Engineer: The target is human melanoma-derived growth regulatory protein: GPMPKLADRKLCADQECSHPISMAVALQDYMAPDCRFLTIHRGQVVYVFSKLKGRGRLFWGGSVQGDYYGDLAARLGYFPSSIVREDQTLKPGKVDVKTDKWDFYCQ

The starting antibody Fv, with heavy (HC) and light (LC) chains each numbered sequentially, is: VH: QVQLVQSGAEVKKPGASVKVSCKAFGYTFEDDTMHWVRQAPGQGLEWVGWILIDFDIINYAQKFQGRVTMTRDTSISTAYMELSRLRSDDTAVYYCARIDHDEDDDTDRYYWGQGTMVTVSS VL: DIQMTQSPSSVSASVGDRVTIACRASQSIGSYLNWYQQRPGKAPQLLIYAASRLQSGVPSRFSGSGSGTDFTLTINSLQPEDFATYYCQQYFTYPYTFGGGTKLEIK

Structure prediction before any mutation:
């Protein structure tokens, strides 16, 4: 079900937040405290799809680069930006997007 | 108008502990990362670690693991660094700092406290 | 840990000179490098991030270049207020590490 919002606005590469802003490499482990967040292990590559604005600005939204399991895109979640090193070679234009219930939805 | 203000100088004996405070002014304190960096007299800079303010997430340099504890009190917008089992080579100015790097962030987030001199002498 | 080596350890120069300070990393750090200026008795201040990006409010006489292991800070047309110690710092991985510093003395 829906969970409390972390932020009202986010920065994305497109209005649908369907293309990554960047790629990042995890510098340390992060264990998701609940279903809004993404568990990440040191060394994993993460695609960054959104950056929260305002109160939740330390959190970025993304997914861990695919394993063989094949449904990685459905595992989006938020993680602290301080635990990754962002690869700055992708430099898409960015747009300000309103968050909605699907940004913080748990199944 | 944004600033980080640290507690005053401390003189300690070897084996004691010190707790340095860093109070934030002029912005909303939570949802940020606070770094700690030290500088021995006449020497260069050494990273101690960081704490993510509203979470129990930390990263300490291995050299300080087991002796340093970073905490905060968001109700008074203050971060703390405690260093235990002090020895003379811990004598340094200790800085709190915001040094996060994100070119997509439209604000300047690079602020250092004024430093706190900690002297450890026998 | 990534060792950062600066050279020279000190330099004397006249107002108007061009000064170049080198920084070498013990392994490739991409462009994940900051340059700081520290005036006597003051906290460090960021000059350059991402190896070559000038921080807001920093005079254009400062510039940075390099990637991988070899980096350079250049000060064109040295001014009296540039008397300070300069540090490079990698943020490629934890622990963050600094160079030993270069003290710039004005003749």
């Amino acid at each position: 079900g829906p969970m409390p919002k972390l932020a009202d606005r986010k920065l994305c590469a497109d209005q649908e937040c369907s293309h990554p802003i960047s790629m990042a490499v995890a510098l340390q482990d992060y264990m998701a405290p609940d279903c809004r967040f993404l568990t990440i292990h040191r060394g994993q590559v993460v695609y960054v799809f959104s950056k929260l604005k305002g109160r939740g600005r330390l959190f970025w939204g993304g997914s861990v680069q695919g394993d063989y399991y094949g449904d990685l895109a459905a595992r989006l979640g938020y993680f602290p930006s301080s635990i990754v090193r962002e690869d700055q070679t992708l430099k898409p234009g960015k747009v300000d997007v309103k968050t909605d219930k699907w940004d913080f939805y748990c199944q | 108008q944004v600033q980080l203000v640290q507690s005053g100088a401390e003189v300690k004996k070897p084996g004691a502990s010190v707790k340095v405070s860093c109070k934030a002014f002029g912005y909303t304190f939570e949802d940020d990362t606070m770094h700690w960096v030290r500088q021995a007299p006449g020497q260069g800079l050494e990273w101690v670690g960081w704490i993510l303010i509203d979470f129990d997430i930390i990263n300490y340099a291995q050299k300080f693991q087991g002796r340093v504890t970073m905490t905060r009190d968001t109700s008074i917008s203050t971060a703390y660094m405690e260093l235990s089992r002090l020895r003379s080579d811990d004598t340094a100015v200790y800085y709190c700092a915001r040094i996060d790097h994100d070119e997509d962030d439209d604000t300047d987030r690079y602020y250092w406290g004024q430093g706190t001199m900690v002297t450890v002498s026998s | 840990d990534i060792q950062m080596t600066q050279s020279p350890s000190s330099v004397s120069a006249s107002v108007g000179d061009r000064v170049t300070i080198a920084c070498r990393a013990s392994q490739s750090i991409g462009s994940y490098l900051n340059w700081y200026q520290q005036r006597p008795g003051k906290a460090p201040q960021l000059l350059i991030y991402a190896a070559s990006r000038l921080q807001s409010g920093v005079p254009s006489r400062f510039s940075g270049s390099g990637s991988g292991t070899d980096f350079t800070l250049t000060i064109n047309s040295l001014q009296p207020e540039d008397f300070a110690t300069y540090y490079c710092q990698q943020y490629f991985t934890y622990p963050y590490t600094f160079g030993g510093g270069t003290k710039l003395e004005i003749k």

Analyst: All structures and outcomes here are computed predictions, not measurements.

Engineer: Would HC D104E with LC Y32E and Y94D make the binder better?

Analyst: Probably not; it looks far worse. HC D104 originally forms salt bridges with target K51 and K94, while the LC tyrosines rest against target R85 and L27 and hydrogen-bond to the target's backbone. The mutant cannot be placed reliably, and no single edit can be blamed.

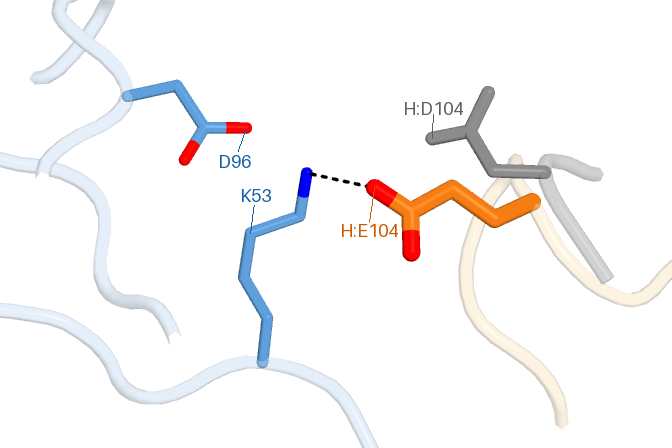
HC D104E near target K53 and D96, with the old side chain gray, the new orange and target residues blue. Only one of the repeated predictions is pictured each time, with dashes for its possible hydrogen bonds; the text goes by what most predictions agree on, which may be fewer bonds.

Engineer: How do HC F55W and D102R affect predicted binding strength?

Analyst: Predicted strength decreases. The tryptophan keeps target F59 and adds L6, P33 and F37. The arginine hydrogen-bonds to target S81 and the R57 backbone but gives up a salt bridge to K51. Packing lost elsewhere may also offset the additions.

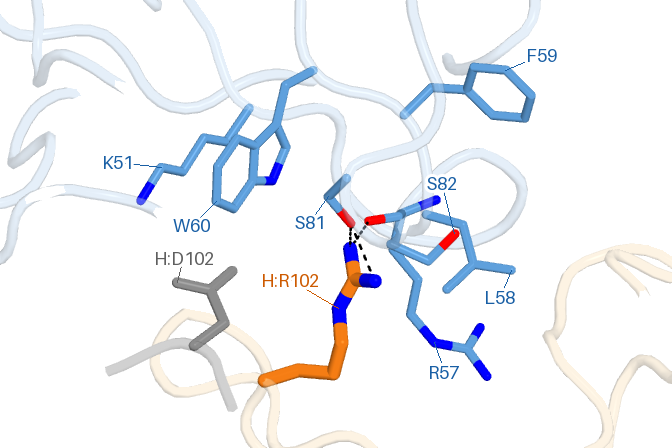
HC D102R among target K51, R57, L58 and S81.

Engineer: What does HC R109E do to recognition?

Analyst: Modelled recognition looks essentially the same. A positive charge near target R57 disappears, which should ease repulsion, but the glutamate finds no lasting partner.

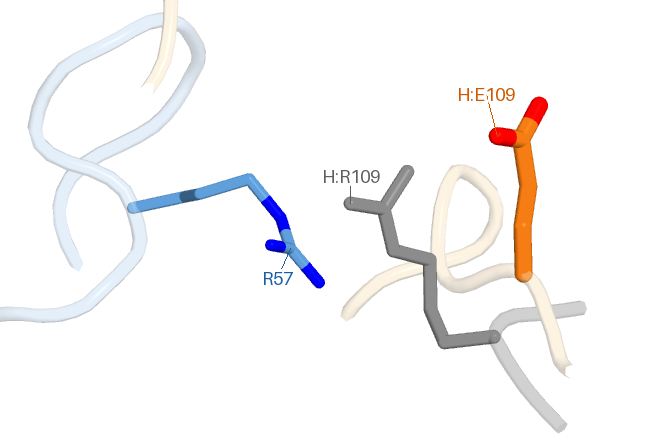
HC R109E with target R57.

Engineer: What affinity change is expected from HC D31Y, D102Y and D105Q?

Analyst: A large predicted decrease. In the incumbent, our best design so far, these aspartates respectively touch target R55 and pair with K51 and R57. The mutant has no dependable placement, plausibly because this basic surface needs acidic partners.

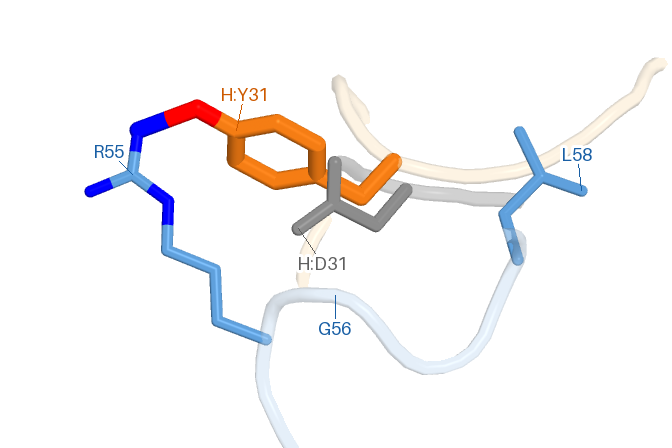
HC D31Y with target R55, G56 and L58.

Engineer: Would HC I57L and D100Y with LC F92Y improve the binder?

Analyst: Probably, yes; this becomes the incumbent. HC Y100 lies against target R57, where the aspartate had no stable contact. HC L57 retains target Y30, and LC Y92 retains target R85. The new ring contact may explain the gain, but it is not isolated.

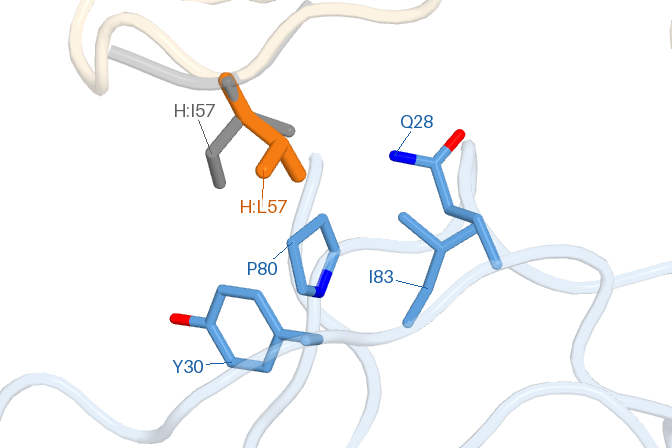
HC I57L among target Q28, Y30, P80 and I83.

Engineer: Identify the impact of HC D32S and L52H with LC Y91F.

Analyst: Predicted binding strength is about unchanged. The serine drops a salt bridge to target R57, the histidine keeps target L58 but loses P80, and LC 91 stops grazing target Q88. New contacts between HC D31 and target R57 may compensate.

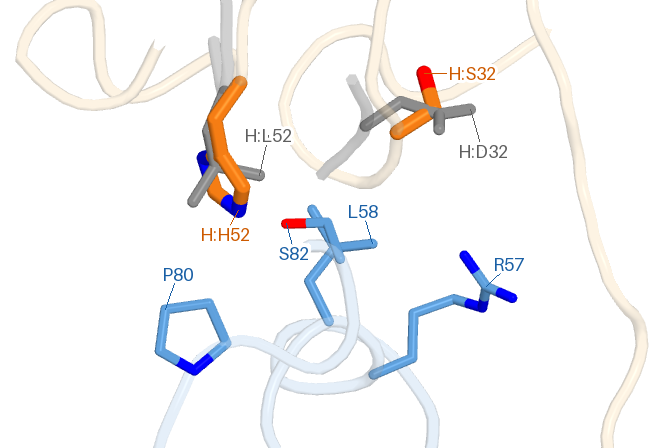
HC L52H and D32S with target R57, L58, P80 and S82.

Engineer: Could you explain how HC T107D affects recognition?

Analyst: Predicted recognition barely moves. Unlike the unengaged threonine, the aspartate pairs with target R57, but some contacts with target Q28 and K51 fall away, perhaps cancelling the benefit.

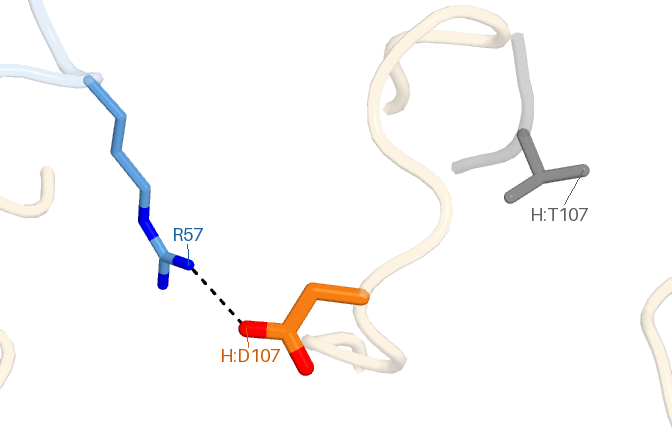
HC T107D with target R57.

Engineer: What is the expected affinity change for HC F55M, L57I and E103I?

Analyst: A steep computed drop, leaving no trustworthy pose. In the incumbent, HC F55 and L57 meet target F59 and Y30, and HC E103 pairs with target K51 and K94. Losing that charge is a reasonable suspect, especially as the starting design accommodates HC I57.

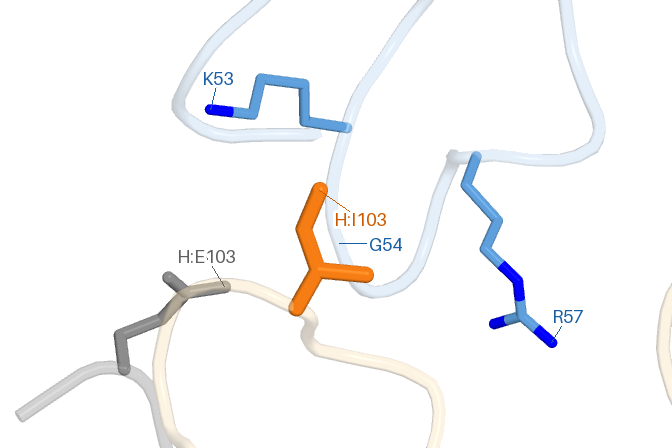
HC E103I with target K53, G54 and R57.

Engineer: Would HC D32S, Y100D and D106E help?

Analyst: Probably not; the mutant looks slightly worse. HC 32 and 100 both release target R57, and HC E106 misses the aspartate's salt bridges to target K91 and K94. New bridges elsewhere may soften the loss.

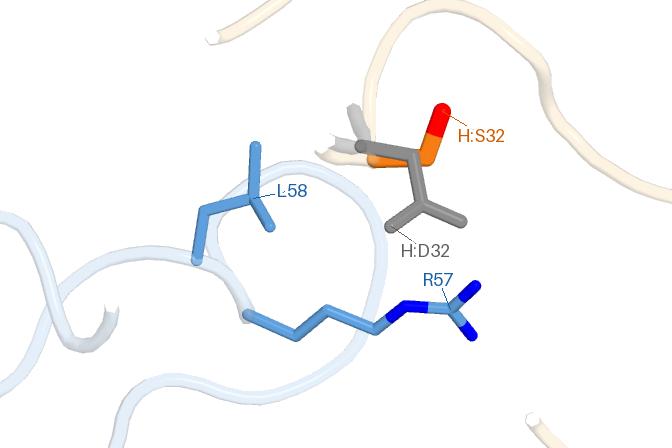
HC D32S with target R57 and L58.

Engineer: How do HC D32S and I58T affect modelled binding strength?

Analyst: Modelled strength falls sharply, and the binder's position becomes uncertain. The incumbent's HC D32 pairs with target R57, and the HC I58 backbone hydrogen-bonds to target Q28. Other mutants carrying HC D32S suffer little or not at all, so suspicion falls on HC I58T or the combination.

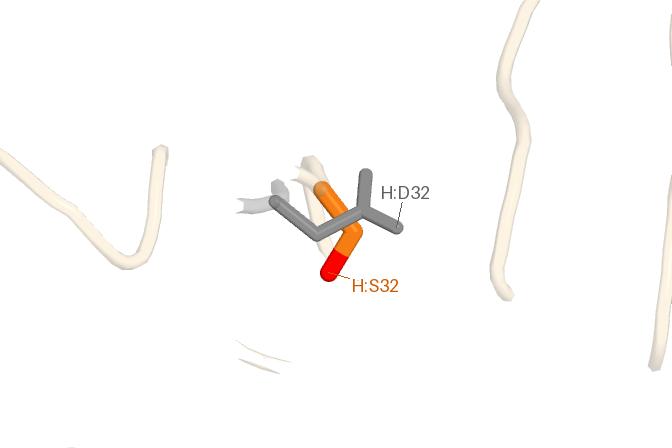
The site of HC D32S.

Engineer: What happens to recognition with LC Y92R?

Analyst: Predicted recognition suffers greatly. The tyrosine rests against target R85 and hydrogen-bonds to it through its backbone. Arginine would bring like charges together, a plausible cause, although the mutant's contacts cannot be resolved.

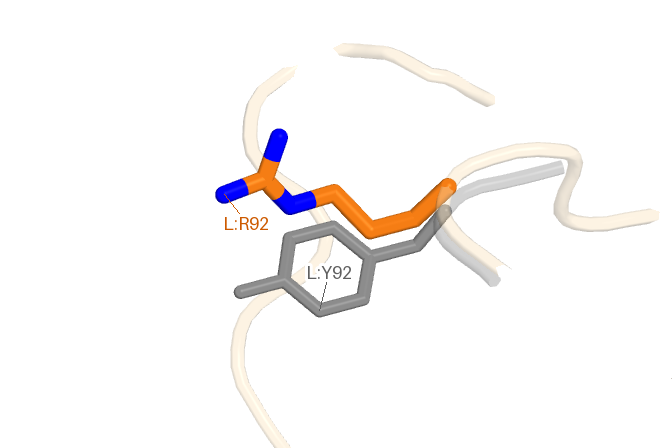
The site of LC Y92R.

Engineer: What affinity change is expected with HC F55Y, L57S and Y100D?

Analyst: A predicted decrease. HC Y55 adds target F37 alongside F59, and the smaller HC S57 still reaches target Y30. However, HC D100 loses the packing against target R57, and HC E103 parts from target K51, either of which may contribute.

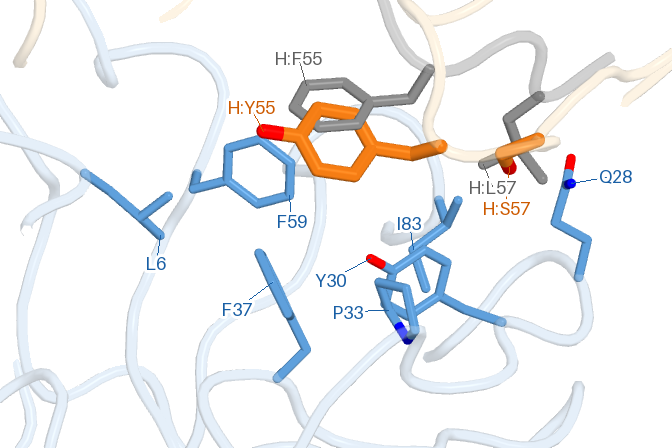
HC F55Y and L57S among target Y30, F37 and F59.

Engineer: Would HC D32Q and W50Q with LC Y91L make a better binder?

Analyst: Probably not; it looks much worse, with no credible docking. The edits remove the charge facing target R57, a broad ring against target Q28 and S82, and a faint touch on target Q88. Since HC 32 and LC 91 tolerate other replacements, the tryptophan may matter most.

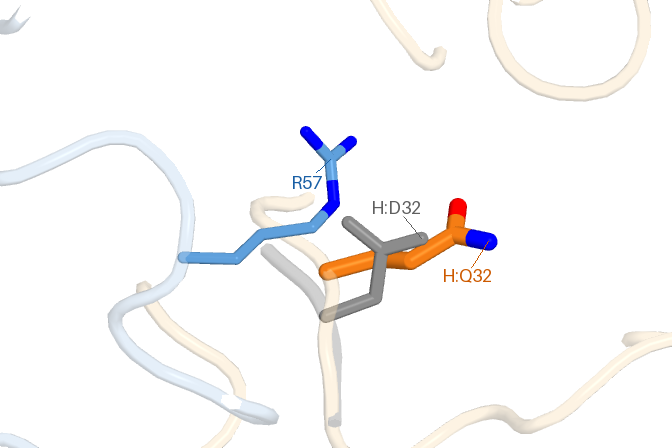
HC D32Q with target R57.

Engineer: Identify the impact of LC Y32H.

Analyst: Computed binding strength decreases greatly. The tyrosine lies against target R85 and Q88 and hydrogen-bonds to the E86 backbone. Histidine may be too short to do the same, though the mutant's structure is too uncertain to confirm that.

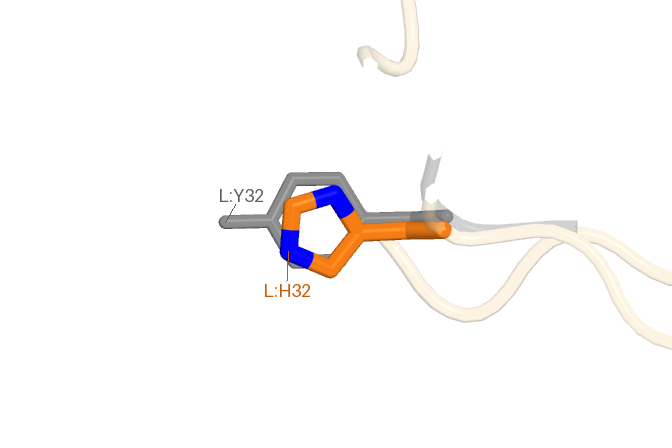
The site of LC Y32H.

Engineer: How does HC T33N affect recognition?

Analyst: Predicted recognition improves slightly, making this the incumbent. Threonine only brushes target S82, whereas the longer asparagine hydrogen-bonds to it. HC D31 also gains a salt bridge to target R57.

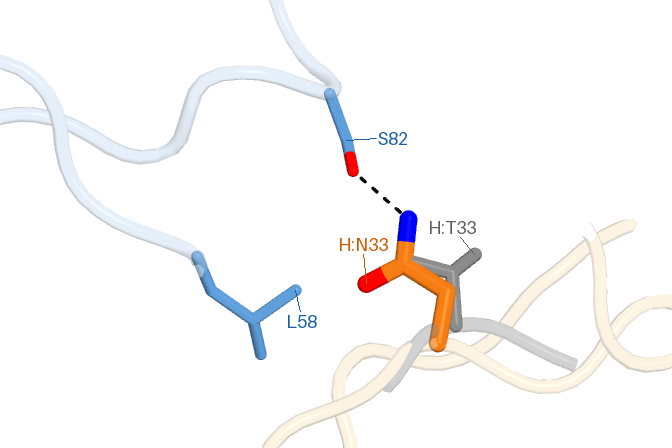
HC T33N with target L58 and S82.

Engineer: What is the expected affinity change for HC F55Q with LC T93D?

Analyst: A predicted increase, and both edits join the incumbent. HC F55 has no persistent contact by this stage, while glutamine touches target Y30 and F59 and hydrogen-bonds to the former. LC 93 trades a glancing contact with target L27 for a salt bridge to R42. Either edit could be responsible.

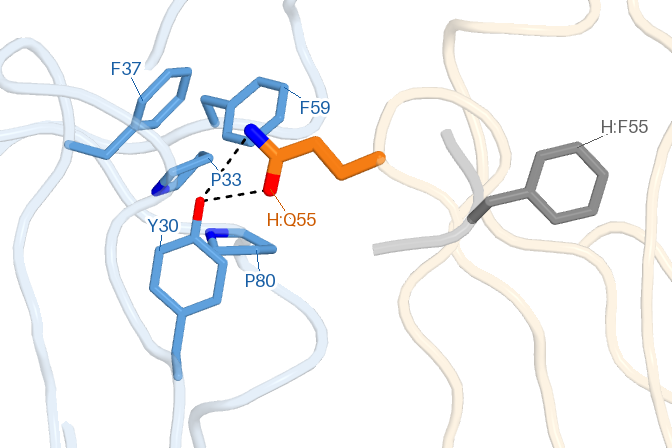
HC F55Q among target Y30, P33, F37 and F59.

Engineer: Would HC H101L with LC Y91F be an improvement?

Analyst: Probably not; it looks unchanged, so the incumbent stays. Neither position consistently engages the target before or after, and contacts gained and lost elsewhere seem to balance.

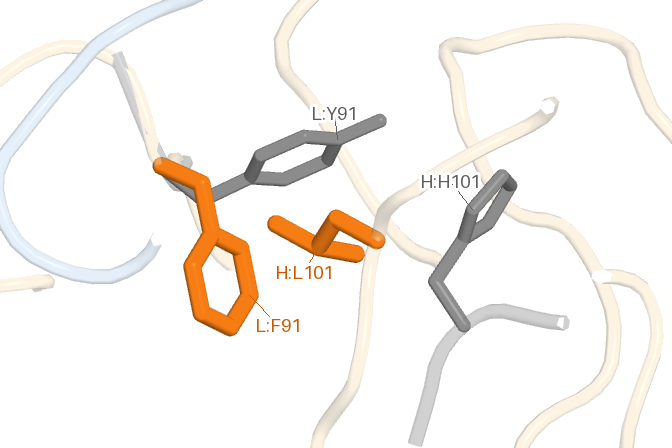
The sites of HC H101L and LC Y91F.

Engineer: Which design is best overall?

Analyst: The incumbent carrying HC T33N, F55Q, I57L and D100Y with LC F92Y and T93D. It is predicted to be far better than the start, with a confidently modelled interface: VH: QVQLVQSGAEVKKPGASVKVSCKAFGYTFEDDNMHWVRQAPGQGLEWVGWILIDQDLINYAQKFQGRVTMTRDTSISTAYMELSRLRSDDTAVYYCARIYHDEDDDTDRYYWGQGTMVTVSS VL: DIQMTQSPSSVSASVGDRVTIACRASQSIGSYLNWYQQRPGKAPQLLIYAASRLQSGVPSRFSGSGSGTDFTLTINSLQPEDFATYYCQQYYDYPYTFGGGTKLEIK

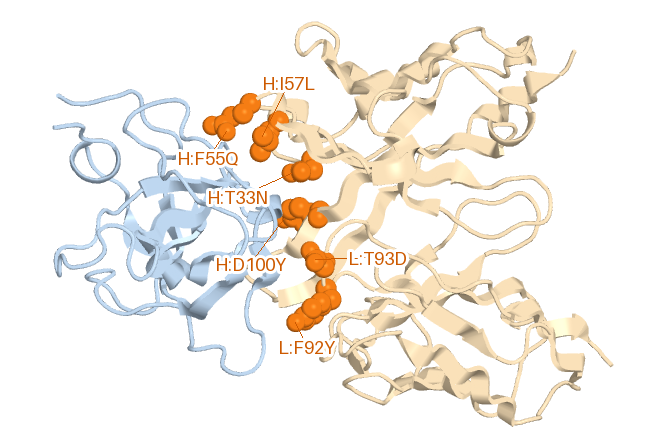
The final complex, with the target pale blue, the binder pale orange and changed side chains as orange spheres.

Engineer: What does this target want from a binder?

Analyst: The predictions favor well-placed acids facing its basic residues: HC D32 at target R57, HC E103 at target K51 and K94, HC D104 at target K53, HC D106 at target K91, and LC D93 at target R42. Extra acid at HC 107 or 109 brings no clear gain.

They also favor aromatic packing: LC Y32 and Y92 around target R85, LC Y94 at target L27, HC Y100 at target R57, and HC W50 across target Q28, S82 and I83. Leucines at HC 52 and 57 cover target L58, P80 and Y30, while amides at HC 33, 55 and 59 hydrogen-bond to target S82, Y30 and Q28 respectively.

The clearest things to avoid, each seen as a lone edit, are histidine at LC 32 and arginine at LC 92. Combined edits also argue, less directly, against stripping acids from the HC loop spanning 102 to 106, or replacing HC W50 or I58 with polar residues.